# Mutating a nanobody against a Bacillaceae minor capsid protein

The target is a minor capsid protein from Bacillaceae.

Target sequence: MDFLDRLKEFLQANVTLNTPIVFGILDSATSSIAIRQTPSSVLNRYSDQGKTFEFSFQVLVKDINHKKAYDTIQAIFEALDGLSNNAITSADGSFVFINCECYTLPNFVEKTTHNEYIYSSIFKAELEKGGL

Starting nanobody, numbered sequentially along the chain: QVQLQESGGGLVQAGGSLRLSCAASGTGFKILIMGWYRQAPGKEREFVATITLDGKTDYADSVKGRFTISRDNAKNTVYLQMNSLKPEDTAVYYCAVLALSLRGPYELYDYWGQGTQVTVSS

The predicted pose of the binder on its target:
């Protein structure tokens, strides 16, 4: 399933970002954006609707410039919250994108020992498996 | 680590009310989502209600209009006001939270309470 790859491409094409997105964890640069799937049974309440499932993911934004960190994660939130059917398209047919909603609004995490500001937000995407 | 302390369960007649409470404690975490799940004997655990740090609520269809979830962010405490209780609401109610670690790599963790029994007699 290529959803995170397509999500990265969507965000990089449609949002003004402080840096390109990495998968998993924030890198060591002064500006970094990471996206990753969140393994949580509290967050991921599996719907037994047959065809669809919830894909929950975390967005982390880091920047040495506080306003830039905040503006970046706010722009990501605005692009994803309420995003509708087929806005993100699978390249290999492994999923159909139904919608995305913000689960936790952008929130401040910490200022690192290197004076970098970190924000986090959590989103839930509804996907169908396998195309047809 | 986050620790959860539930209270407020008990026995009540159908049509009655109960209020559940759950306090989360621990350092180095931000409690993003708090909620309630329930499990009746012989059944799977089911979602009841959640509330986010910023106050967004979500409810199972079976409890909408009867149950109200709220939280006190200063105390990291979540409440479930259960009104118009039915025998079908009889279950062990579990408090659950999604916590964000404030240390890199800022992972998310589930924490679950021990559960509190709610029994609704007809």
């Amino acid at each position: 399933m290529d959803f995170l790859d397509r999500l990265k491409e969507f965000l990089q094409a449609n949002v003004t970002l402080n840096t390109p997105i990495v998968f998993g964890i924030l890198d060591s640069a002064t500006s970094s954006i990471a996206i990753r799937q969140t393994p949580s049974s509290v967050l991921n309440r599996y719907s037994d609707q047959g065809k669809t499932f919830e894909f929950s993911f975390q967005v982390l934004v880091k920047d040495i410039n506080h306003k830039k960190a905040y503006d970046t994660i706010q722009a990501i939130f605005e692009a994803l919250d309420g995003l509708s059917n087929n806005a993100i398209t699978s390249a290999d047919g492994s999923f159909v994108f139904i919608n995305c909603e913000c689960y936790t609004l952008p929130n401040f995490v910490e200022k690192t020992t290197h004076n970098e500001y970190i924000y986090s937000s959590i989103f839930k995407a509804e996907l169908e498996k396998g195309g047809l | 680590q986050v620790q959860l302390q539930e209270s407020g369960g008990g026995l009540v007649q159908a049509g009655g009310s109960l209020r559940l409470s759950c306090a989360a404690s621990g350092t180095g975490f931000k409690i993003l989502i708090m909620g309630w799940y329930r499990q009746a004997p012989g059944k799977e655990r089911e979602f009841v209600a959640t509330i986010t740090l910023d106050g967004k609520t979500d409810y199972a269809d079976s409890v909408k209009g009867r149950f109200t979830i709220s939280r006190d962010n200063a105390k990291n405490t979540v409440y479930l006001q259960m009104n118009s209780l039915k025998p079908e609401d009889t279950a062990v109610y579990y408090c659950a939270v999604l916590a964000l670690s404030l240390r890199g790599p800022y992972e998310l963790y589930d924490y679950w309470g021990q559960g509190t029994q709610v029994t609704v007699s007809s």

None of these binders has been made or assayed, and every structure and outcome is a prediction.

## Variant 1: leucine 32 to isoleucine, leucine 102 to tyrosine, leucine 108 to glycine

The starting nanobody is the first parent. Its Leu32 in CDR1 rests on target Thr104. In CDR3, Leu102 grazes target Val109 and Glu110, while Leu108 lies against target Thr38, Gln58 and Ile122.

The mutations are predicted to impair binding severely and are dropped. No reliable complex emerges. Removing the Leu108 side chain plausibly leaves a gap, but its effect is not isolated.

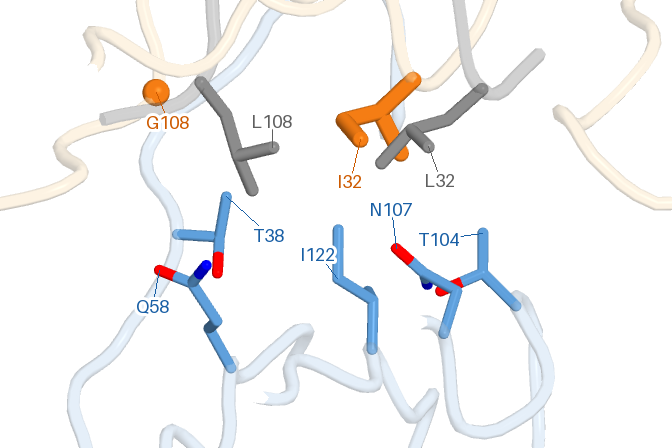
Leucine 32 to isoleucine and leucine 108 to glycine near target Thr38, Gln58, Thr104 and Ile122, with old side chains gray, new ones orange and target residues blue. These views use one predicted model apiece and draw its polar contacts as dashes; a bond that most other predictions lack is treated as absent in the text.

## Variant 2: aspartate 58 to glutamate, proline 105 to tyrosine

Asp58 in CDR2 forms a salt bridge with target Arg45. Pro105 in CDR3 touches target Ile25 and hydrogen-bonds through its backbone to target Arg36.

Predicted binding is essentially unchanged, so the parent stays. Both replacements keep these contacts, although binder Leu32 loses target Thr104. The tolerance probably arises because glutamate preserves the charge and a backbone bond needs no particular side chain.

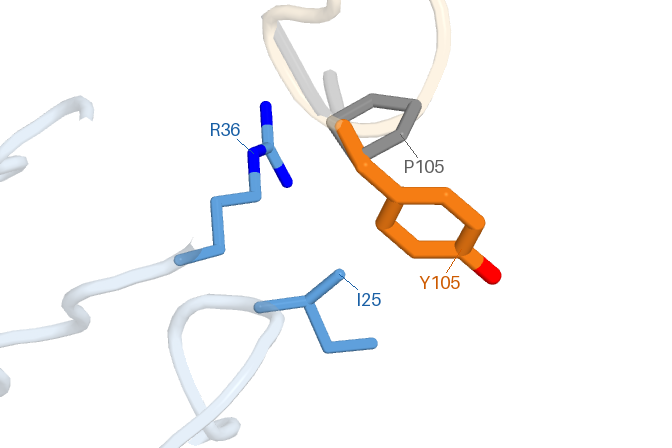
Proline 105 to tyrosine beside target Ile25 and Arg36.

## Variant 3: isoleucine 33 to valine

Ile33 in CDR1 sits against target Tyr103 and Thr104.

Valine comes out ahead in the prediction, and this variant becomes the parent. Val33 keeps target Tyr103 and trades Thr104 for Leu43. The backbone of binder Tyr59 gains a hydrogen bond to target Arg45, while binder Asp110 loses one to the backbone of target Ser41. Trimming a carbon may let the surfaces settle together more comfortably.

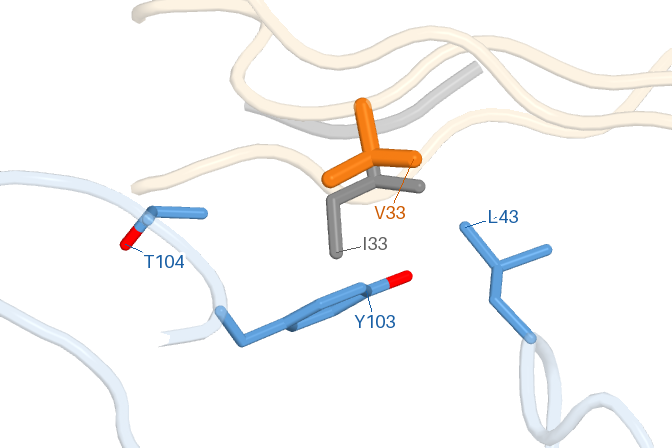
Isoleucine 33 to valine among target Leu43, Tyr103 and Thr104.

## Variant 4: aspartate 54 to phenylalanine, tyrosine 106 to glutamate, aspartate 110 to tyrosine

Asp54 in CDR2 touches target Leu105, and Asp110 in CDR3 touches target Val42. Tyr106, also in CDR3, nestles among target Leu26, Leu60, Val109, Glu110 and Ile118. Its hydroxyl hydrogen-bonds to that glutamate, and its backbone to target Arg36 and Gln58.

By the model, this variant is far less likely to bind, and it is discarded. Its placement is uncertain. A carboxylate probably suits neither the hydrophobic pocket nor target Glu110, though the other mutations may contribute.

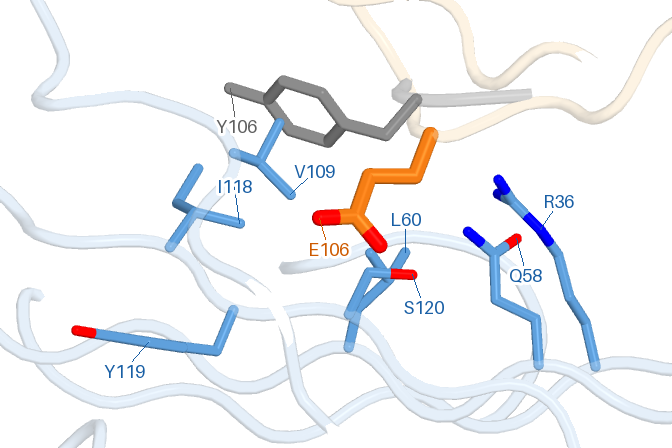
Tyrosine 106 to glutamate, overlaid on the parent's pose, near target Arg36, Gln58, Leu60, Val109 and Ile118.

## Variant 5: valine 33 to tryptophan

The parent's Val33 contacts target Leu43 and Tyr103.

Tryptophan is predicted to destabilize the complex, so valine stays. Trp33 keeps both contacts, reaches target Val42, and hydrogen-bonds to target Thr104 and the Tyr103 backbone. These gains do not explain the result. The bulky ring may strain a site better suited to a small side chain.

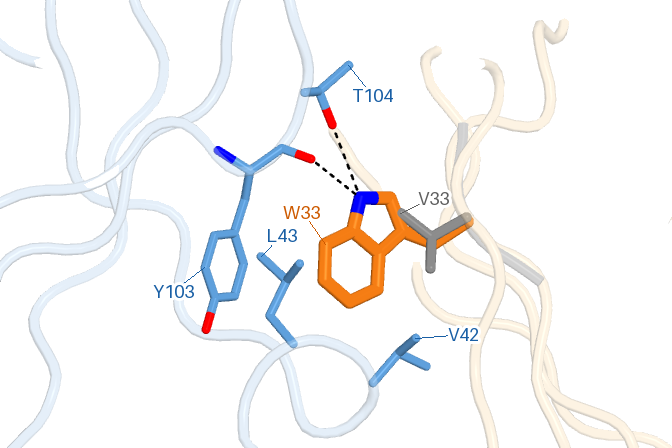
Valine 33 to tryptophan beside target Val42, Leu43, Tyr103 and Thr104.

## Variant 6: leucine 32 to phenylalanine, leucine 98 to alanine

Binder Leu32 meets target Thr104, and Leu98 in CDR3 meets target Leu43.

The pair comes out behind in the prediction and is not kept. Phe32 additionally reaches target Asn107 and Ile122, and Ala98 touches target Val42 and Leu43. Among other shifts, binder Asp58 and Tyr59 lose contacts with target Arg45, and binder Leu108 leaves target Gln58. Those losses may outweigh the gains, but neither mutation can be singled out.

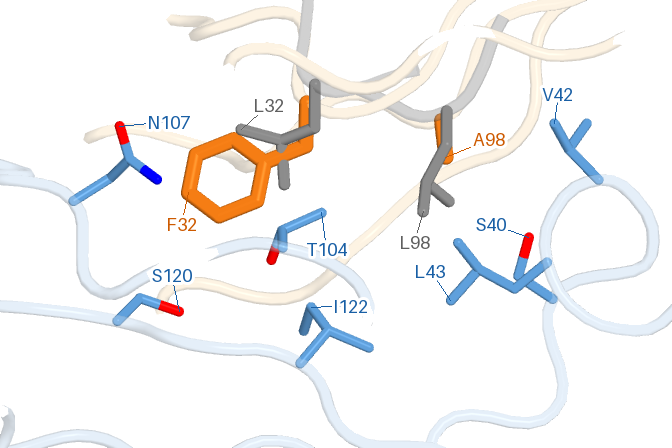
Leucine 32 to phenylalanine and leucine 98 to alanine, with target Val42, Leu43, Thr104, Asn107 and Ile122.

## Variant 7: tyrosine 106 to phenylalanine

Binder Tyr106 occupies its largely hydrophobic pocket and hydrogen-bonds to target Glu110. The mutation removes only the hydroxyl.

It is predicted to impair binding greatly, and tyrosine is retained. Phe106 preserves the ring contacts and backbone bonds but cannot bond to the glutamate. The hydroxyl probably matters because a carboxylate in nonpolar surroundings is costly to leave without a partner.

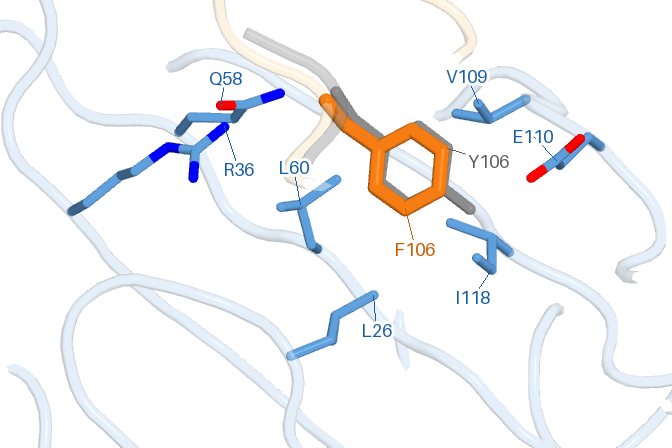
Tyrosine 106 to phenylalanine amid target Leu26, Leu60, Val109, Glu110 and Ile118.

## Variant 8: leucine 102 to isoleucine, tyrosine 106 to isoleucine, leucine 108 to histidine

In the parent's CDR3, Leu102 touches target Val109, Tyr106 fills the pocket, and Leu108 covers target Thr38, Gln58 and Ile122.

The variant falls far behind in the prediction and is set aside. The model cannot place it reliably. Isoleucine lacks tyrosine's ring and hydroxyl, and histidine is more polar than leucine, so several causes are plausible.

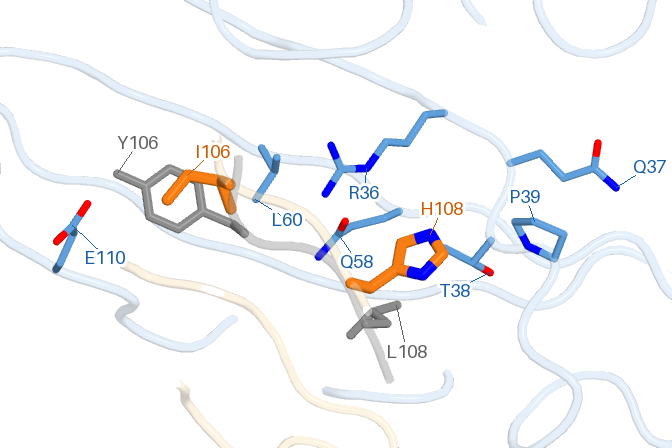
Tyrosine 106 to isoleucine and leucine 108 to histidine near target Arg36, Thr38, Gln58, Leu60 and Glu110.

## Variant 9: leucine 32 to isoleucine, aspartate 54 to isoleucine

Binder Leu32 and Asp54 rest on target Thr104 and Leu105, respectively.

This combination is less likely to bind, by the model, and the parent stands. Each isoleucine keeps its predecessor's contact. Binder Val33 loses target Leu43, while binder Asp110 regains its bond to the target Ser41 backbone. These small shifts offer no clear explanation.

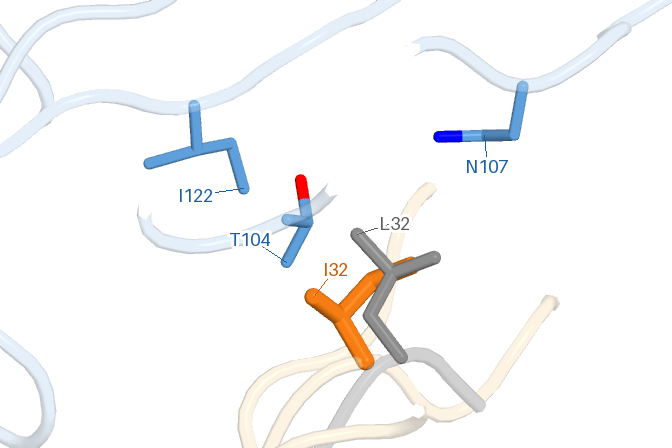
Leucine 32 to isoleucine beside target Thr104, Asn107 and Ile122.

## Variant 10: leucine 32 to lysine

Binder Leu32 presents an uncharged side chain to target Thr104.

Lysine is predicted to destabilize the complex severely and is not carried forward. There is no dependable structure to inspect. A likely cost is partly burying a positive charge without an acidic partner.

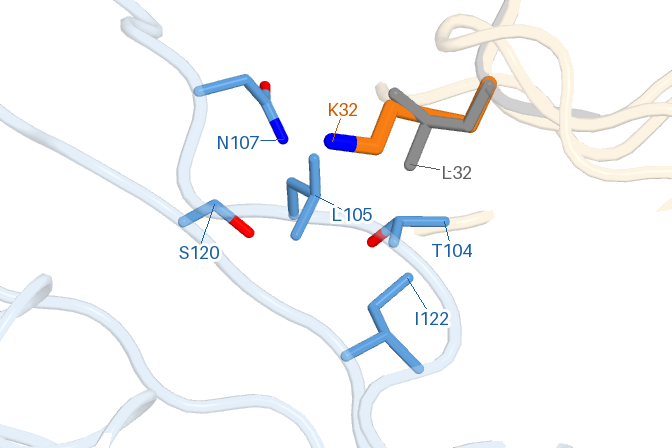
Leucine 32 to lysine, overlaid on the parent's pose, near target Thr104, Asn107 and Ile122.

## Variant 11: valine 33 to leucine, aspartate 58 to glutamine, tyrosine 106 to aspartate

Binder Val33 touches target Leu43 and Tyr103. Binder Asp58 pairs with target Arg45, and binder Tyr106 with target Glu110.

The prediction puts this variant far behind the parent, which stays. No convincing binding position is found. Aspartate at 106 may repel the target glutamate, while the lost charge at 58 and added bulk at 33 could compound the damage.

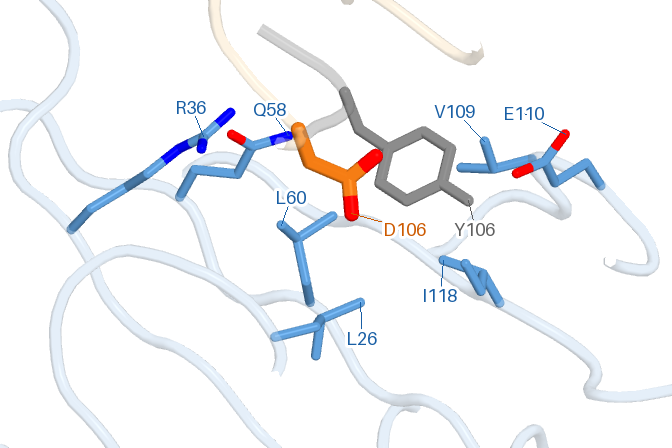
Tyrosine 106 to aspartate among target Leu26, Leu60, Val109, Glu110 and Ile118.

## Variant 12: aspartate 58 to histidine, proline 105 to asparagine, tyrosine 106 to glycine

Binder Asp58 bridges to target Arg45. Binder Pro105 lies on target Ile25, next to Tyr106 of the binder in its pocket.

Binding is predicted to be heavily impaired, and the mutations are dropped. The modelled complex is too uncertain to interpret. Glycine would empty the pocket and loosen CDR3, a plausible cause that cannot be separated from the other mutations.

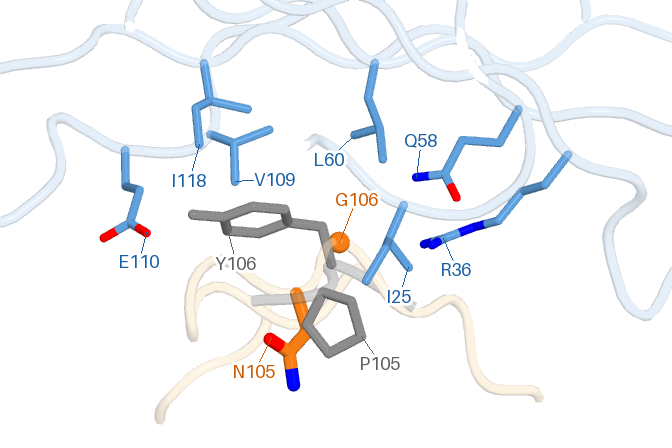
Tyrosine 106 to glycine and proline 105 to asparagine, overlaid on the parent's pose, near target Ile25, Arg36, Leu60 and Glu110.

## Variant 13: leucine 32 to alanine, leucine 100 to proline, tyrosine 106 to lysine

Binder Leu32 touches target Thr104. Leu100 in CDR3 leans on target Val109, which also lines the pocket holding binder Tyr106.

The model finds this variant much less likely to bind, so the parent is unchanged. No trustworthy pose results. Lysine could in principle pair with target Glu110, but probably cannot replace the ring, and proline may distort the loop.

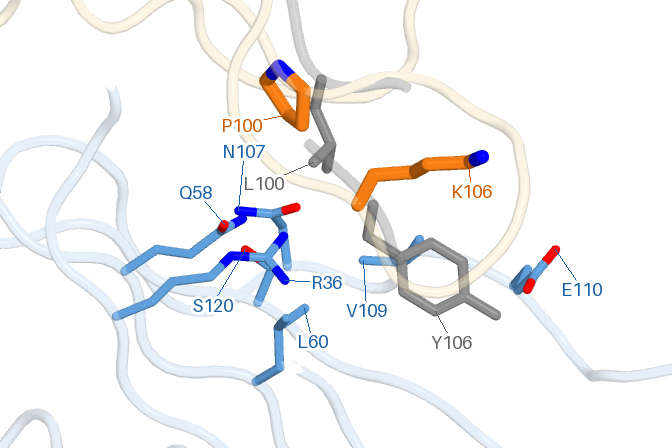
Tyrosine 106 to lysine and leucine 100 to proline near target Leu60, Asn107, Val109 and Glu110.

## Variant 14: lysine 30 to glutamine, lysine 56 to arginine, proline 105 to aspartate

Lys30 in CDR1 hydrogen-bonds to the backbone of target Phe108. Lys56 in CDR2 only brushes target Glu101 and Cys102, and binder Pro105 contacts target Ile25 and Arg36.

Together the mutations are predicted to improve binding, and all three pass into the parent. Gln30 bonds to target Asn107 as well as Phe108. Arg56 bonds to the backbone of target Cys102 and touches target Leu105, while Asp105 keeps proline's contacts. The added hydrogen bonds may outweigh packing lost at binder Leu32 and Leu102, though no mutation earns the credit alone.

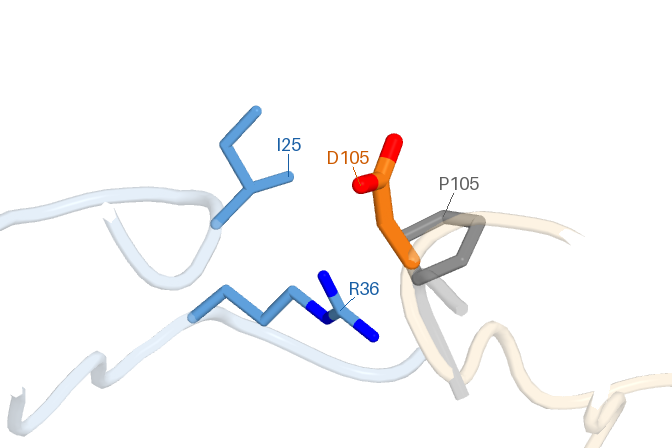
Proline 105 to aspartate beside target Ile25 and Arg36.

## Variant 15: leucine 32 to methionine, aspartate 54 to asparagine

Binder Leu32 now only skims target Asn107 and Ile122, while binder Asp54 still rests on target Leu105.

The pair is predicted to stabilize the complex and is carried forward. Met32 lightly touches target Thr104 and Asn107. Asn54 adds a hydrogen bond to the backbone of target Leu105, although binder Arg56 loses contact with that residue. Binder Thr50 now bonds to target Tyr103, and binder Thr52 meets target Tyr103 and Thr104. Asparagine's side chain can donate a hydrogen bond, unlike aspartate's, and may help seat CDR2, but methionine could also contribute.

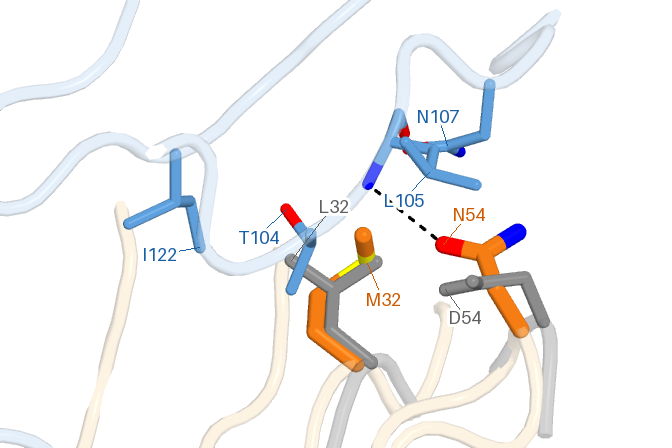
Aspartate 54 to asparagine and leucine 32 to methionine, with target Thr104, Leu105, Asn107 and Ile122.

## Variant 16: tyrosine 106 to phenylalanine

In the updated parent, Tyr106 retains its pocket contacts and its bond to target Glu110.

Phenylalanine again comes out far behind in the prediction and is rejected. The ring keeps its contacts while the glutamate bond disappears, and binder Leu53 loses target Asn107. New packing of framework Tyr37 and Trp112 against target Val42 apparently cannot compensate, strengthening the case for the hydroxyl.

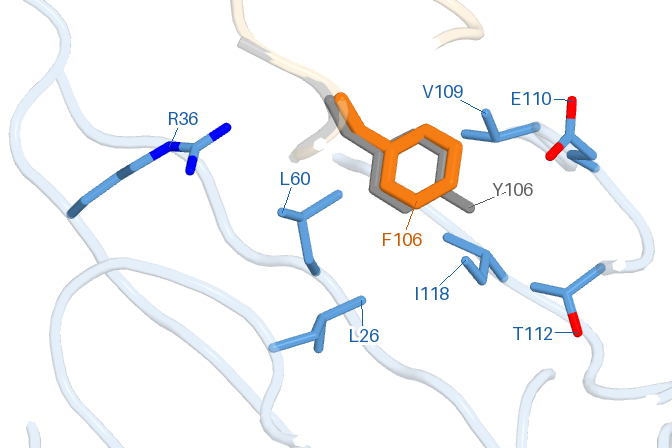
Tyrosine 106 to phenylalanine near target Leu26, Leu60, Val109, Glu110 and Ile118.

## Variant 17: threonine 52 to leucine

Thr52 in CDR2 lies against target Tyr103 and Thr104.

The mutation is predicted to destabilize the complex strongly, so threonine stays. Leu52 keeps only the Thr104 contact. The hydrogen bonds from binder Thr50 to target Tyr103 and from binder Asn54 to target Leu105 both vanish. The larger side chain probably pushes CDR2 out of its close fit.

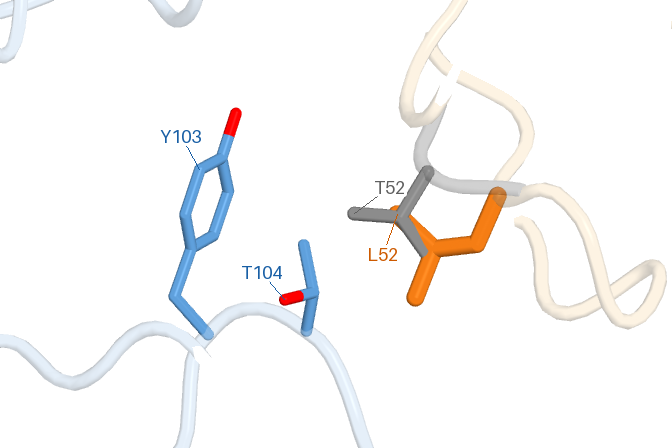
Threonine 52 to leucine beside target Tyr103 and Thr104.

## The resulting design and what the target favors

Variant 15 is the best design and comes out far ahead of the starting nanobody in the prediction. It carries lysine 30 to glutamine, leucine 32 to methionine, isoleucine 33 to valine, aspartate 54 to asparagine, lysine 56 to arginine and proline 105 to aspartate.

Final sequence: QVQLQESGGGLVQAGGSLRLSCAASGTGFQIMVMGWYRQAPGKEREFVATITLNGRTDYADSVKGRFTISRDNAKNTVYLQMNSLKPEDTAVYYCAVLALSLRGDYELYDYWGQGTQVTVSS

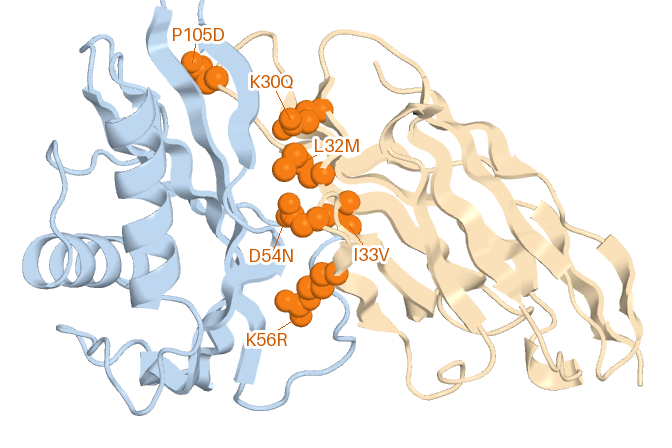
The whole final complex, with the target pale blue, the binder pale orange and the mutated side chains as orange spheres.

The predictions most clearly favor tyrosine at binder position 106, with its ring among target Leu26, Leu60, Val109 and Ile118 and its hydroxyl bonded to target Glu110. Every variant that replaces it fares far worse. Elsewhere in CDR3, leucines at 98, 100 and 108 supply packing, and Asp110 bonds to target Ser40 and the Ser41 backbone, though none is mutated alone. Binder position 105 is permissive, with proline, tyrosine and aspartate making the same contacts.

Along target residues 101 to 108, the model favors a close fit with well-placed hydrogen bonds. On the binder, that means compact Val33 and Thr52, supported by polar Gln30, Thr50, Asn54 and Arg56, whose individual contributions remain unresolved. Arg56 also forms a salt bridge with target Glu101, but lies near the like charge of target Arg45. That target arginine pairs with an acidic side chain at binder position 58, where aspartate or glutamate appears to serve.

The predictions argue against lysine at binder position 32, extra bulk at 33 or 52 even when it adds contacts, and any loss of the tyrosine hydroxyl at 106.